The starting design is a 115-residue nanobody (VHH) against SecB, a protein-export chaperone from Gammaproteobacteria. How it sits on the target is uncertain, because modelling gives it no reliable placement. All structures and binding effects described here are predicted by computation, and none has been measured in a laboratory.

Target sequence: MNLQLRTTFVDSLNISKLDSLIEPRDGFDLNFGCAFSEQSNDSFQVFFNLNIEICAADSAIHEPTHTLELKYTAIFDLDDEMTEEFRSGLFPKVNAPAIAYPFMRTFLSNTLLNAGFEPIMLPSVNFQAIANENLKANK

Starting nanobody: QLQLVESGGGLVQAGGSMRLSCAASRNLDYFNMGWHRQAPGKQRELVAKIGFFSTYYADSVKGRFTISRDNTKNTVYLQMNSLKVEDTAVYYCAARSPFNSETYWGQGTQVTVSS

A model of the two together, with the target as the first chain:
Amino acid sequence: MNLQLRTTFVDSLNISKLDSLIEPRDGFDLNFGCAFSEQSNDSFQVFFNLNIEICAADSAIHEPTHTLELKYTAIFDLDDEMTEEFRSGLFPKVNAPAIAYPFMRTFLSNTLLNAGFEPIMLPSVNFQAIANENLKANK
Amino acid sequence: QLQLVESGGGLVQAGGSMRLSCAASRNLDYFNMGWHRQAPGKQRELVAKIGFFSTYYADSVKGRFTISRDNTKNTVYLQMNSLKVEDTAVYYCAARSPFNSETYWGQGTQVTVSS
């Protein structure tokens, strides 16, 4: 079974000034997962929901000035119909997010630069390790 | 399961220095790590925080305390200089992954600053 990234797109992007009355965030939060449709047995989606604190480019120090919320989707095509083993397996939960994540990461960095913020490159991520932690939480 | 073990606490004279350590049972490279403290009869308060992109210090410790991490040892440090009696507290290490909402806490280590 061959997997192809068809396209990526932004579902939503919001940038807002920080409320100075709120305790500082821990940098970023990233939720991700996959979505399947009964209307299509040979494609599926990966989504990322990112929340991150960002710095205006003219800041004298690296203190956050704004929050950014990004909902980002990747569509994957298969050359064969998905089985129930595939849908419940680790390929859409690990491999597909690992393929899509660099596109979201690069999009974020370029968008911050163009929008007048210090660019951020999110860290490399071990999606297998994250999937193992999430599976244990759901058992 | 993530486990955190604090060490390095004890008795120190005012004006002195002390380093706390927090050893993690596994790699925490992208985790948000922090130190909190709780003095007798007071609420637990955030002291310092180190994430992937930023650090934070409470106003009461700015310029005196430094948080750092050594990813090869899975350890986070709190260097405490110019200690004051009001820094006396139990110090707790905390860890949070950006990929879930769970916070992991250590058991705490006592720091006592004598005049």

Residues are numbered sequentially along each chain, without an antibody numbering scheme. Each design makes one or more replacements in the best nanobody so far, called the template, and is compared with it.

## Design 1: N32->R/S97->H/P98->I

Combining N32->R in CDR1 with S97->H/P98->I in CDR3 gives a design that ranks worse than the start. The replacements add a positive charge, enlarge a small polar residue and remove a proline's backbone constraint. Neither nanobody can be placed reliably, so contacts cannot explain the loss, and the start remains the template.

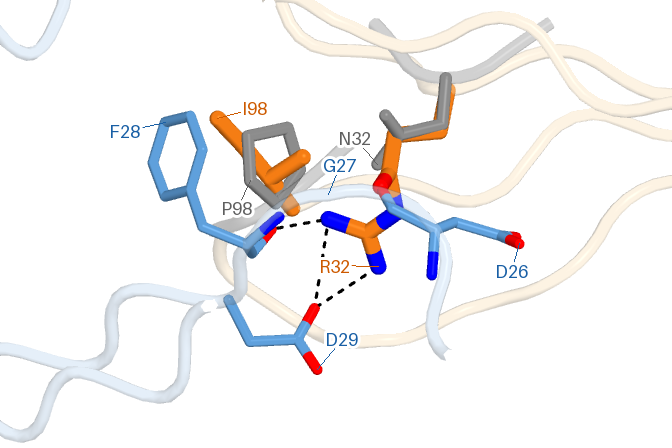
Binder replacements N32->R/P98->I beside target D26, G27, F28 and D29, with old side chains in gray, new ones in orange and target residues in blue. The close-ups each come from a single predicted structure, whose polar contacts are dashed; only those that persist from model to model count as bonds in the text.

## Design 2: R26->K/F53->Y/R96->I

Predicted binding is reduced by R26->K/F53->Y/R96->I, one replacement in each CDR. CDR1 keeps its charge, a CDR2 ring gains a hydroxyl, and CDR3 trades a positive charge for a branched hydrocarbon. The binding geometry is still unsettled, and none of the three can be singled out. All are dropped.

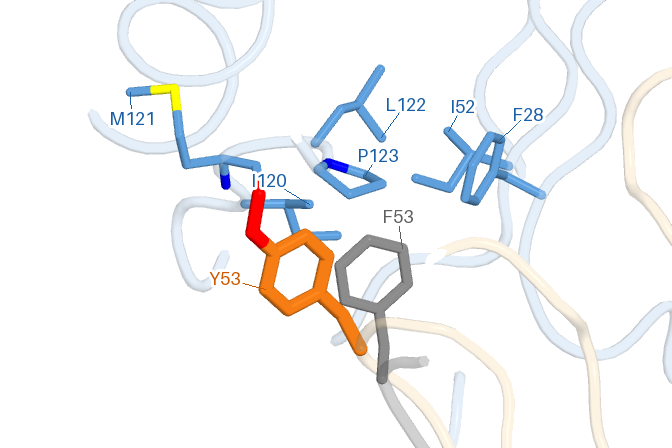
Binder F53->Y with target F28, I52 and I120 through P123.

## Design 3: Y56->V

The predicted effect of Y56->V in CDR2 is negative. Valine has less reach and surface than tyrosine, which may matter, but there is no dependable model of either complex in which to check this. The template keeps Y56.

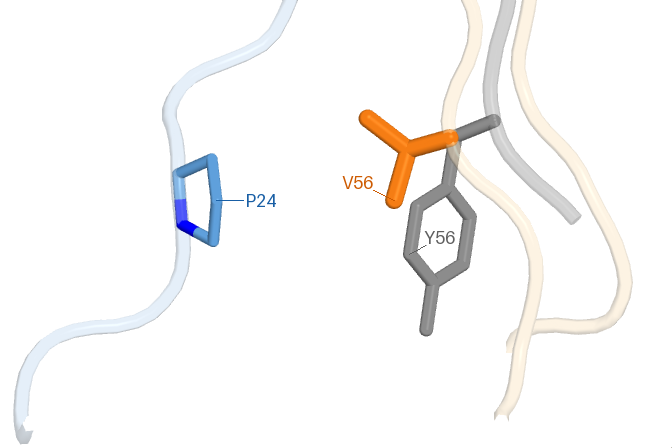
Binder Y56->V next to target P24.

## Design 4: S54->Y

With S54->Y in CDR2, the nanobody is expected to be a stronger binder. It now takes up a defined position, in which binder Y54 lies against target E53, C55 and P64 and hydrogen bonds to the backbone of the first two. Tyrosine probably suits this spot because it offers a broad ring and a hydroxyl that reaches much farther than serine's. This design becomes the template.

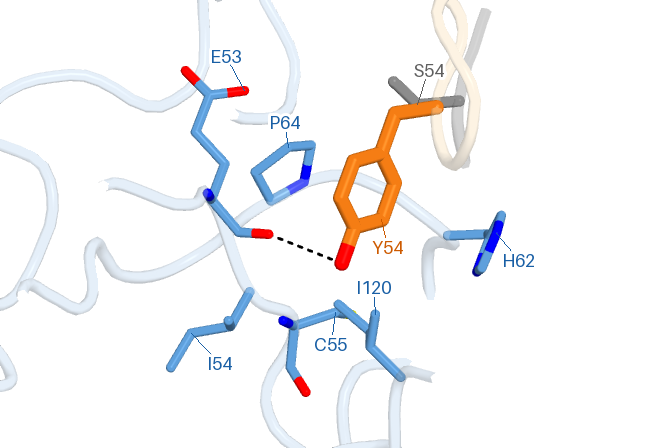
Binder S54->Y among target E53, I54, C55, H62, P64 and I120.

## Design 5: F52->L/Y54->E/P98->M

The combination F52->L/Y54->E/P98->M ranks far worse and is set aside. In the template, binder F52 rests on target P123, while binder P98 touches target F28 and forms a backbone hydrogen bond with target L30. The variant loses its defined placement. Exchanging the Y54 ring for a charged, flexible glutamate is a plausible cause, although the other replacements may contribute.

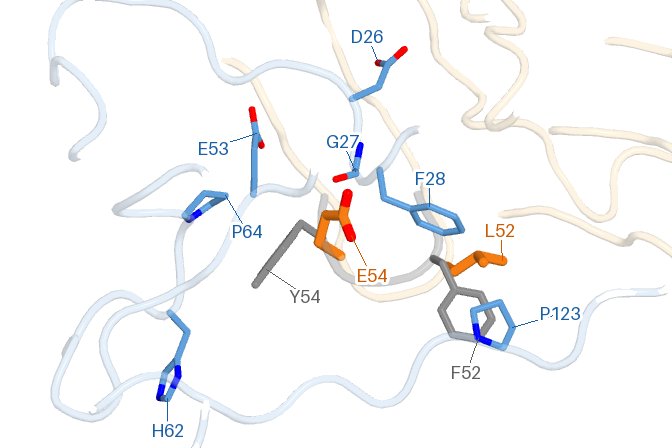
Binder F52->L/Y54->E with nearby target residues including F28, E53, H62, P64 and P123.

## Design 6: K49->F/Y54->E/R96->Y

A nanobody carrying K49->F/Y54->E/R96->Y is predicted to bind much more weakly. In the template, K49 in CDR2 forms a salt bridge with target D26, and R96 in CDR3 pairs with target D26 and D29. The variant removes both positive charges, adds a negative one and can no longer be placed with confidence. A poorer match to this acidic patch, the loss of the Y54 ring, or both may be responsible. The template stands.

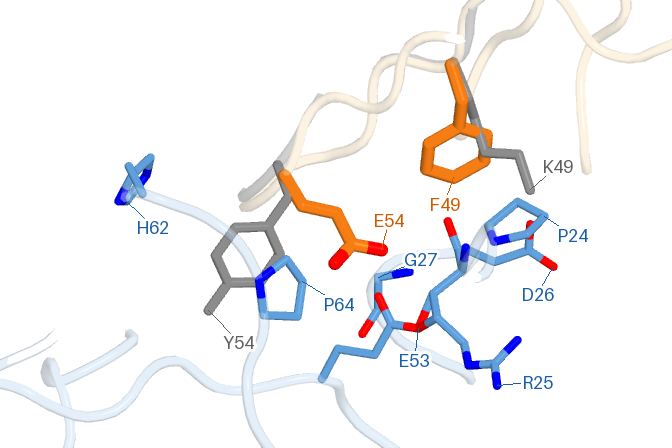
Binder K49->F/Y54->E, laid onto the earlier design's pose, near target P24 through G27, E53, H62 and P64.

## Design 7: F99->W

On its own, F99->W in CDR3 reduces predicted binding. Binder F99 nestles among target L30, F32, V125 and I130, a hydrophobic cluster, whereas the tryptophan variant has no reliable placement. The larger indole may fit this cluster poorly, so aromatic character alone appears insufficient. F99 stays.

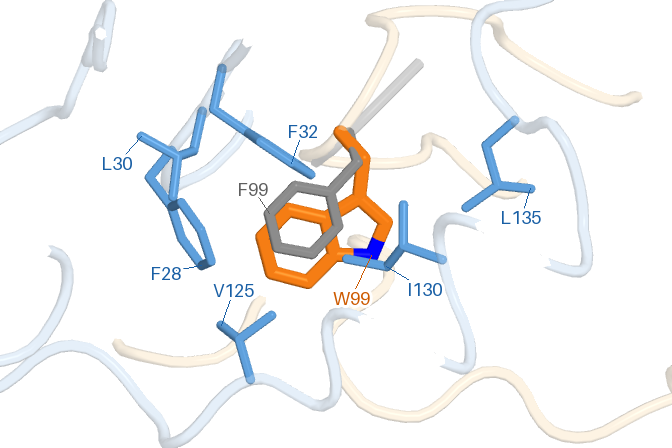
Binder F99->W with target F28, L30, F32, V125, I130 and L135.

## Design 8: F99->T

At the same position, F99->T has a strongly negative predicted effect. The complex again becomes uncertain, and threonine is probably too short and polar to cover the cluster that phenylalanine contacts. Together, the two variants suggest a site that needs a substantial nonpolar side chain of the proper shape. The template retains phenylalanine.

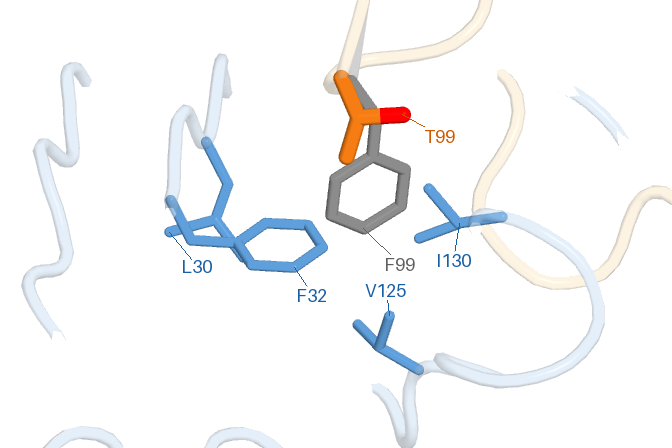
Binder F99->T with target L30, F32, V125 and I130.

## Design 9: F52->Y

Predicted binding is essentially unchanged by F52->Y in CDR2. Either ring lies against target P123, and the added hydroxyl finds no steady partner. Elsewhere, binder K49 gains packing against target D26 while binder R96 loses it, and binder Y54 gives up its hydrogen bond to target E53. The shared ring seems to be the useful feature, and F52 is kept.

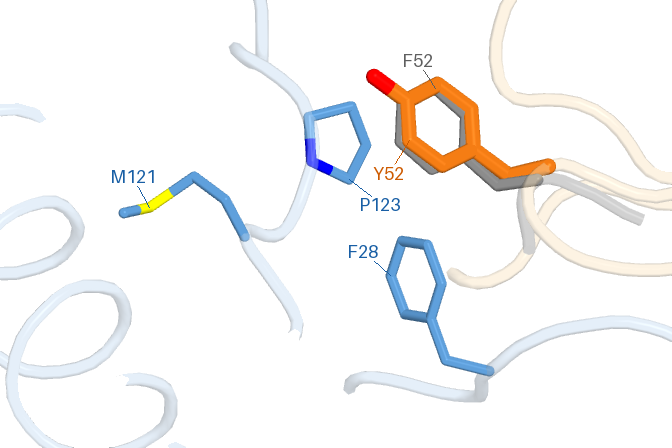
Binder F52->Y beside target F28, M121 and P123.

## Design 10: S97->Y

The CDR3 replacement S97->Y improves predicted binding and enters the template. Serine has no consistent target contact, and tyrosine only grazes target D29 and I130, so direct contacts explain little. The benefit may be indirect, perhaps through the way the loops settle. Binder Y30 gains hydrogen bonds to the backbone of target S124 and N126, and binder K49 rests against target D26, although binder Y54 loses touch with target E53.

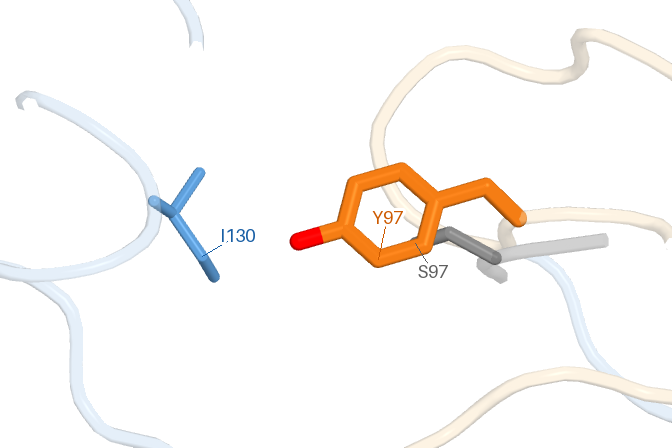
Binder S97->Y near target I130.

## Design 11: N32->I

With N32->I in CDR1, the design ranks about level with the template. Binder N32 touches target D26 and hydrogen bonds to its backbone. Isoleucine cannot make that side-chain bond and leans on target G27 instead, while binder R96 gains a hydrogen bond to the backbone of target F28. These changes may offset one another, and N32 remains.

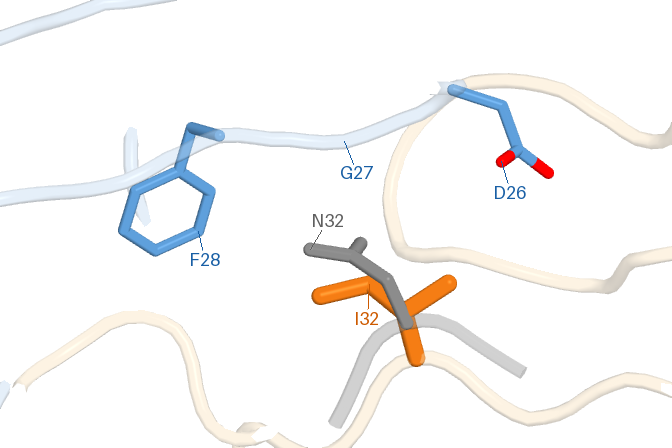
Binder N32->I alongside target D26, G27 and F28.

## Design 12: F53->W/Y54->R/P98->I

The design with F53->W/Y54->R/P98->I is predicted to bind more tightly, and all three replacements are carried forward. Like the phenylalanine before it, binder W53 lies against target F28, I52, I120 and L122. It gives up target M121 but reaches G27 and P123, so this largely hydrophobic surface appears to have room for a bigger ring.

Binder R54 touches target C55 and P64 but lacks the tyrosine's hydrogen bond and its contacts with target I54, H62 and I120. Binder I98 preserves the contact with target F28 and the backbone bond to target L30. This comparison alone cannot apportion the gain.

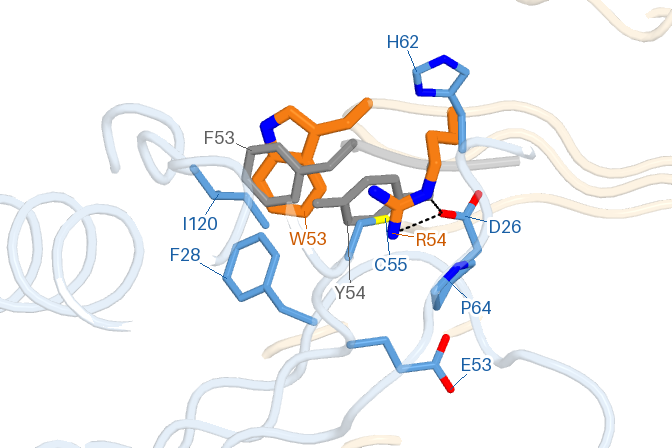
Binder F53->W/Y54->R with target residues including F28, C55, H62, P64 and I120.

## Design 13: R54->S

The predicted effect of R54->S is roughly neutral. Serine only brushes target C55, H62 and P64, so the arginine's packing largely disappears, while binder K49 gains a salt bridge to target E53 and binder N32 and R96 settle against target D26. Either arginine contributes little here or the new contacts compensate. The template is unchanged.

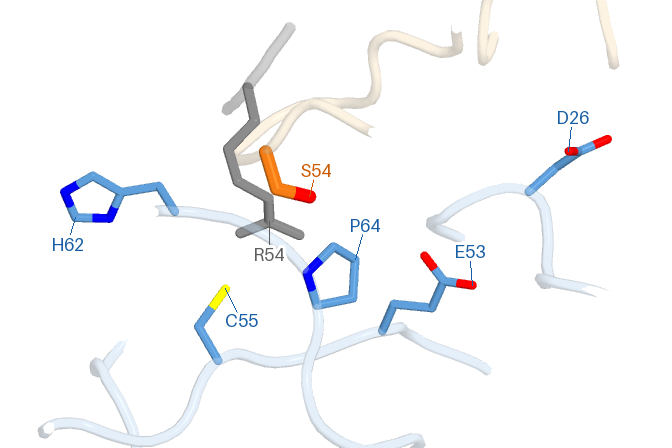
Binder R54->S with target D26, E53, C55, H62 and P64.

## Design 14: I50->A/G51->D/I98->L

Predicted binding is greatly reduced by I50->A/G51->D/I98->L, which is not adopted. In CDR2, I50 and G51 only skim target D26, and afterwards A50 has no steady contact while D51 skims target G27. Binder L98 keeps the isoleucine's contacts, and binder R54 loses target P64. These modest differences do not explain so large a drop. Removing inward-facing bulk or a flexible glycine could distort CDR2, but neither possibility is tested separately.

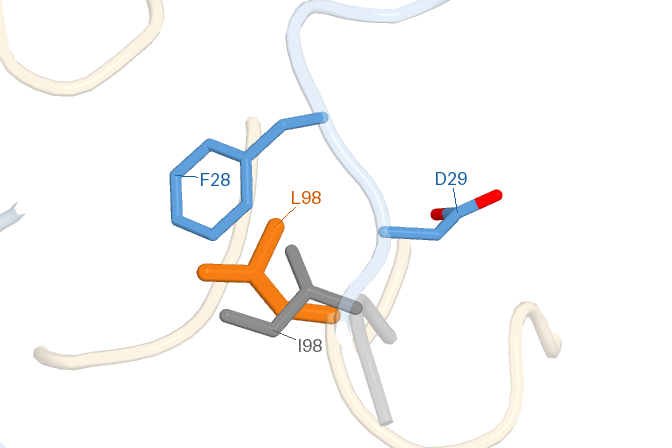
Binder I98->L beside target F28 and D29.

## Design 15: F52->Y/R96->I/I98->Y

With F52->Y/R96->I/I98->Y, the nanobody is expected to be a much weaker binder, so the template stays. Binder Y52 keeps target P123 but loses F28, and binder Y98 retains the contacts with target F28 and L30. Isoleucine at binder position 96 makes no steady contact, giving up the salt bridge to target D29 along with an unfavorable approach to target R25. The lost salt bridge is a reasonable suspect, though the bulk of Y98 could also matter.

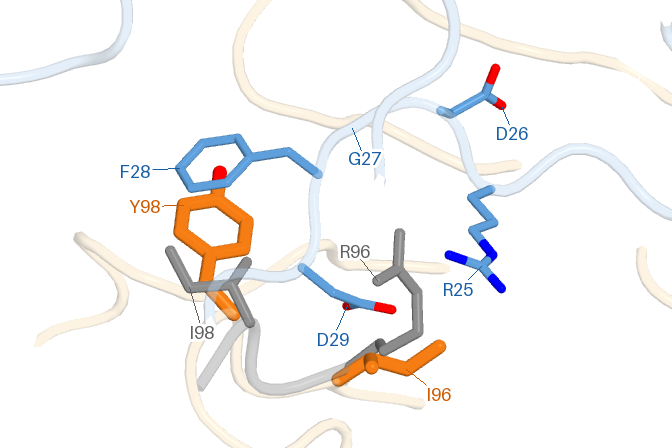
Binder R96->I/I98->Y along target R25 through D29.

## Design 16: R54->Y

Restoring tyrosine through R54->Y gives a design that ranks better and becomes the template. Beyond target C55 and P64, the ring reaches target I54 and H62, and the tyrosine hydrogen bonds to target E118. This fuller coverage probably explains its advantage over arginine. The result also suggests that the gain in design 12 comes from F53->W, P98->I or both, in spite of the arginine.

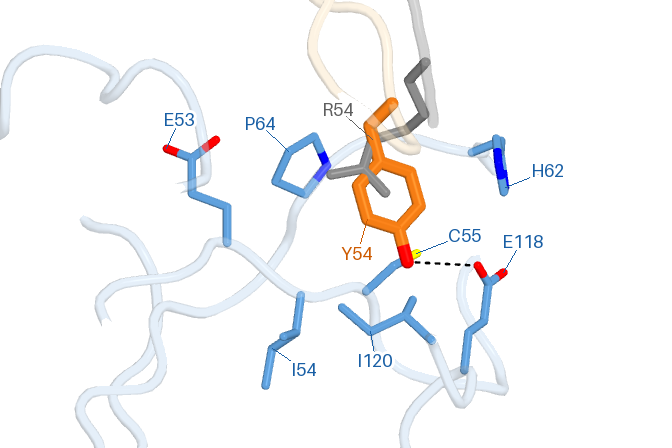
Binder R54->Y among target residues including I54, C55, H62, P64 and E118.

## Design 17: N32->R

Made alone, N32->R in CDR1 leaves predicted binding about the same. Both side chains hydrogen bond to the backbone of target F28. Arginine trades contact with target D26 for G27 and F28 and adds a salt bridge to target D29. The cost of ordering and desolvating a long charged side chain may cancel that benefit. N32 is retained.

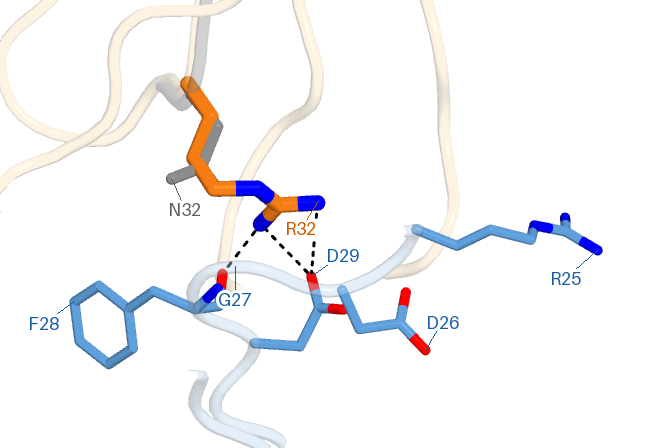
Binder N32->R along target R25 through D29.

## What the predictions favor

The best of the series is design 16, which carries F53->W/S54->Y/S97->Y/P98->I. It ranks far better than the start, and its interface is predicted with moderate confidence.

Final nanobody: QLQLVESGGGLVQAGGSMRLSCAASRNLDYFNMGWHRQAPGKQRELVAKIGFWYTYYADSVKGRFTISRDNTKNTVYLQMNSLKVEDTAVYYCAARYIFNSETYWGQGTQVTVSS

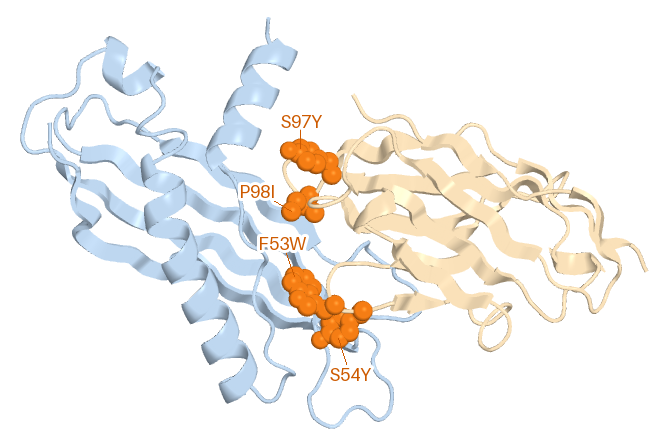
The whole final complex, with the target in pale blue, the binder in pale orange and side chains that differ from the start as orange spheres.

The predictions favor aromatic side chains matched to their individual sites on SecB. In CDR2, binder F52 and W53 cover the hydrophobic surface around target F28 and P123, and tyrosine is tolerated at position 52 when introduced alone. Binder position 54 does best with tyrosine, which outranks serine and arginine and combines ring packing with a hydrogen bond. Binder Y56, beside target P24, is preferred to valine.

In CDR3, phenylalanine is favored at position 99, facing target L30, F32, V125 and I130. Binder position 98 supplies a backbone hydrogen bond to target L30 that several side chains preserve, and tyrosine at 97 helps despite little direct contact. Positive charges at binder K49 and R96 complement target D26, D29 and E53, although neither is tested alone. Binder position 32 is permissive, accepting asparagine, isoleucine or arginine about equally.

The predictions argue against both tryptophan and threonine at binder position 99. With less certainty, because the evidence comes from combined replacements, they also advise against placing glutamate at binder position 54, removing the charges at 49 and 96, or disturbing I50 and G51 in CDR2.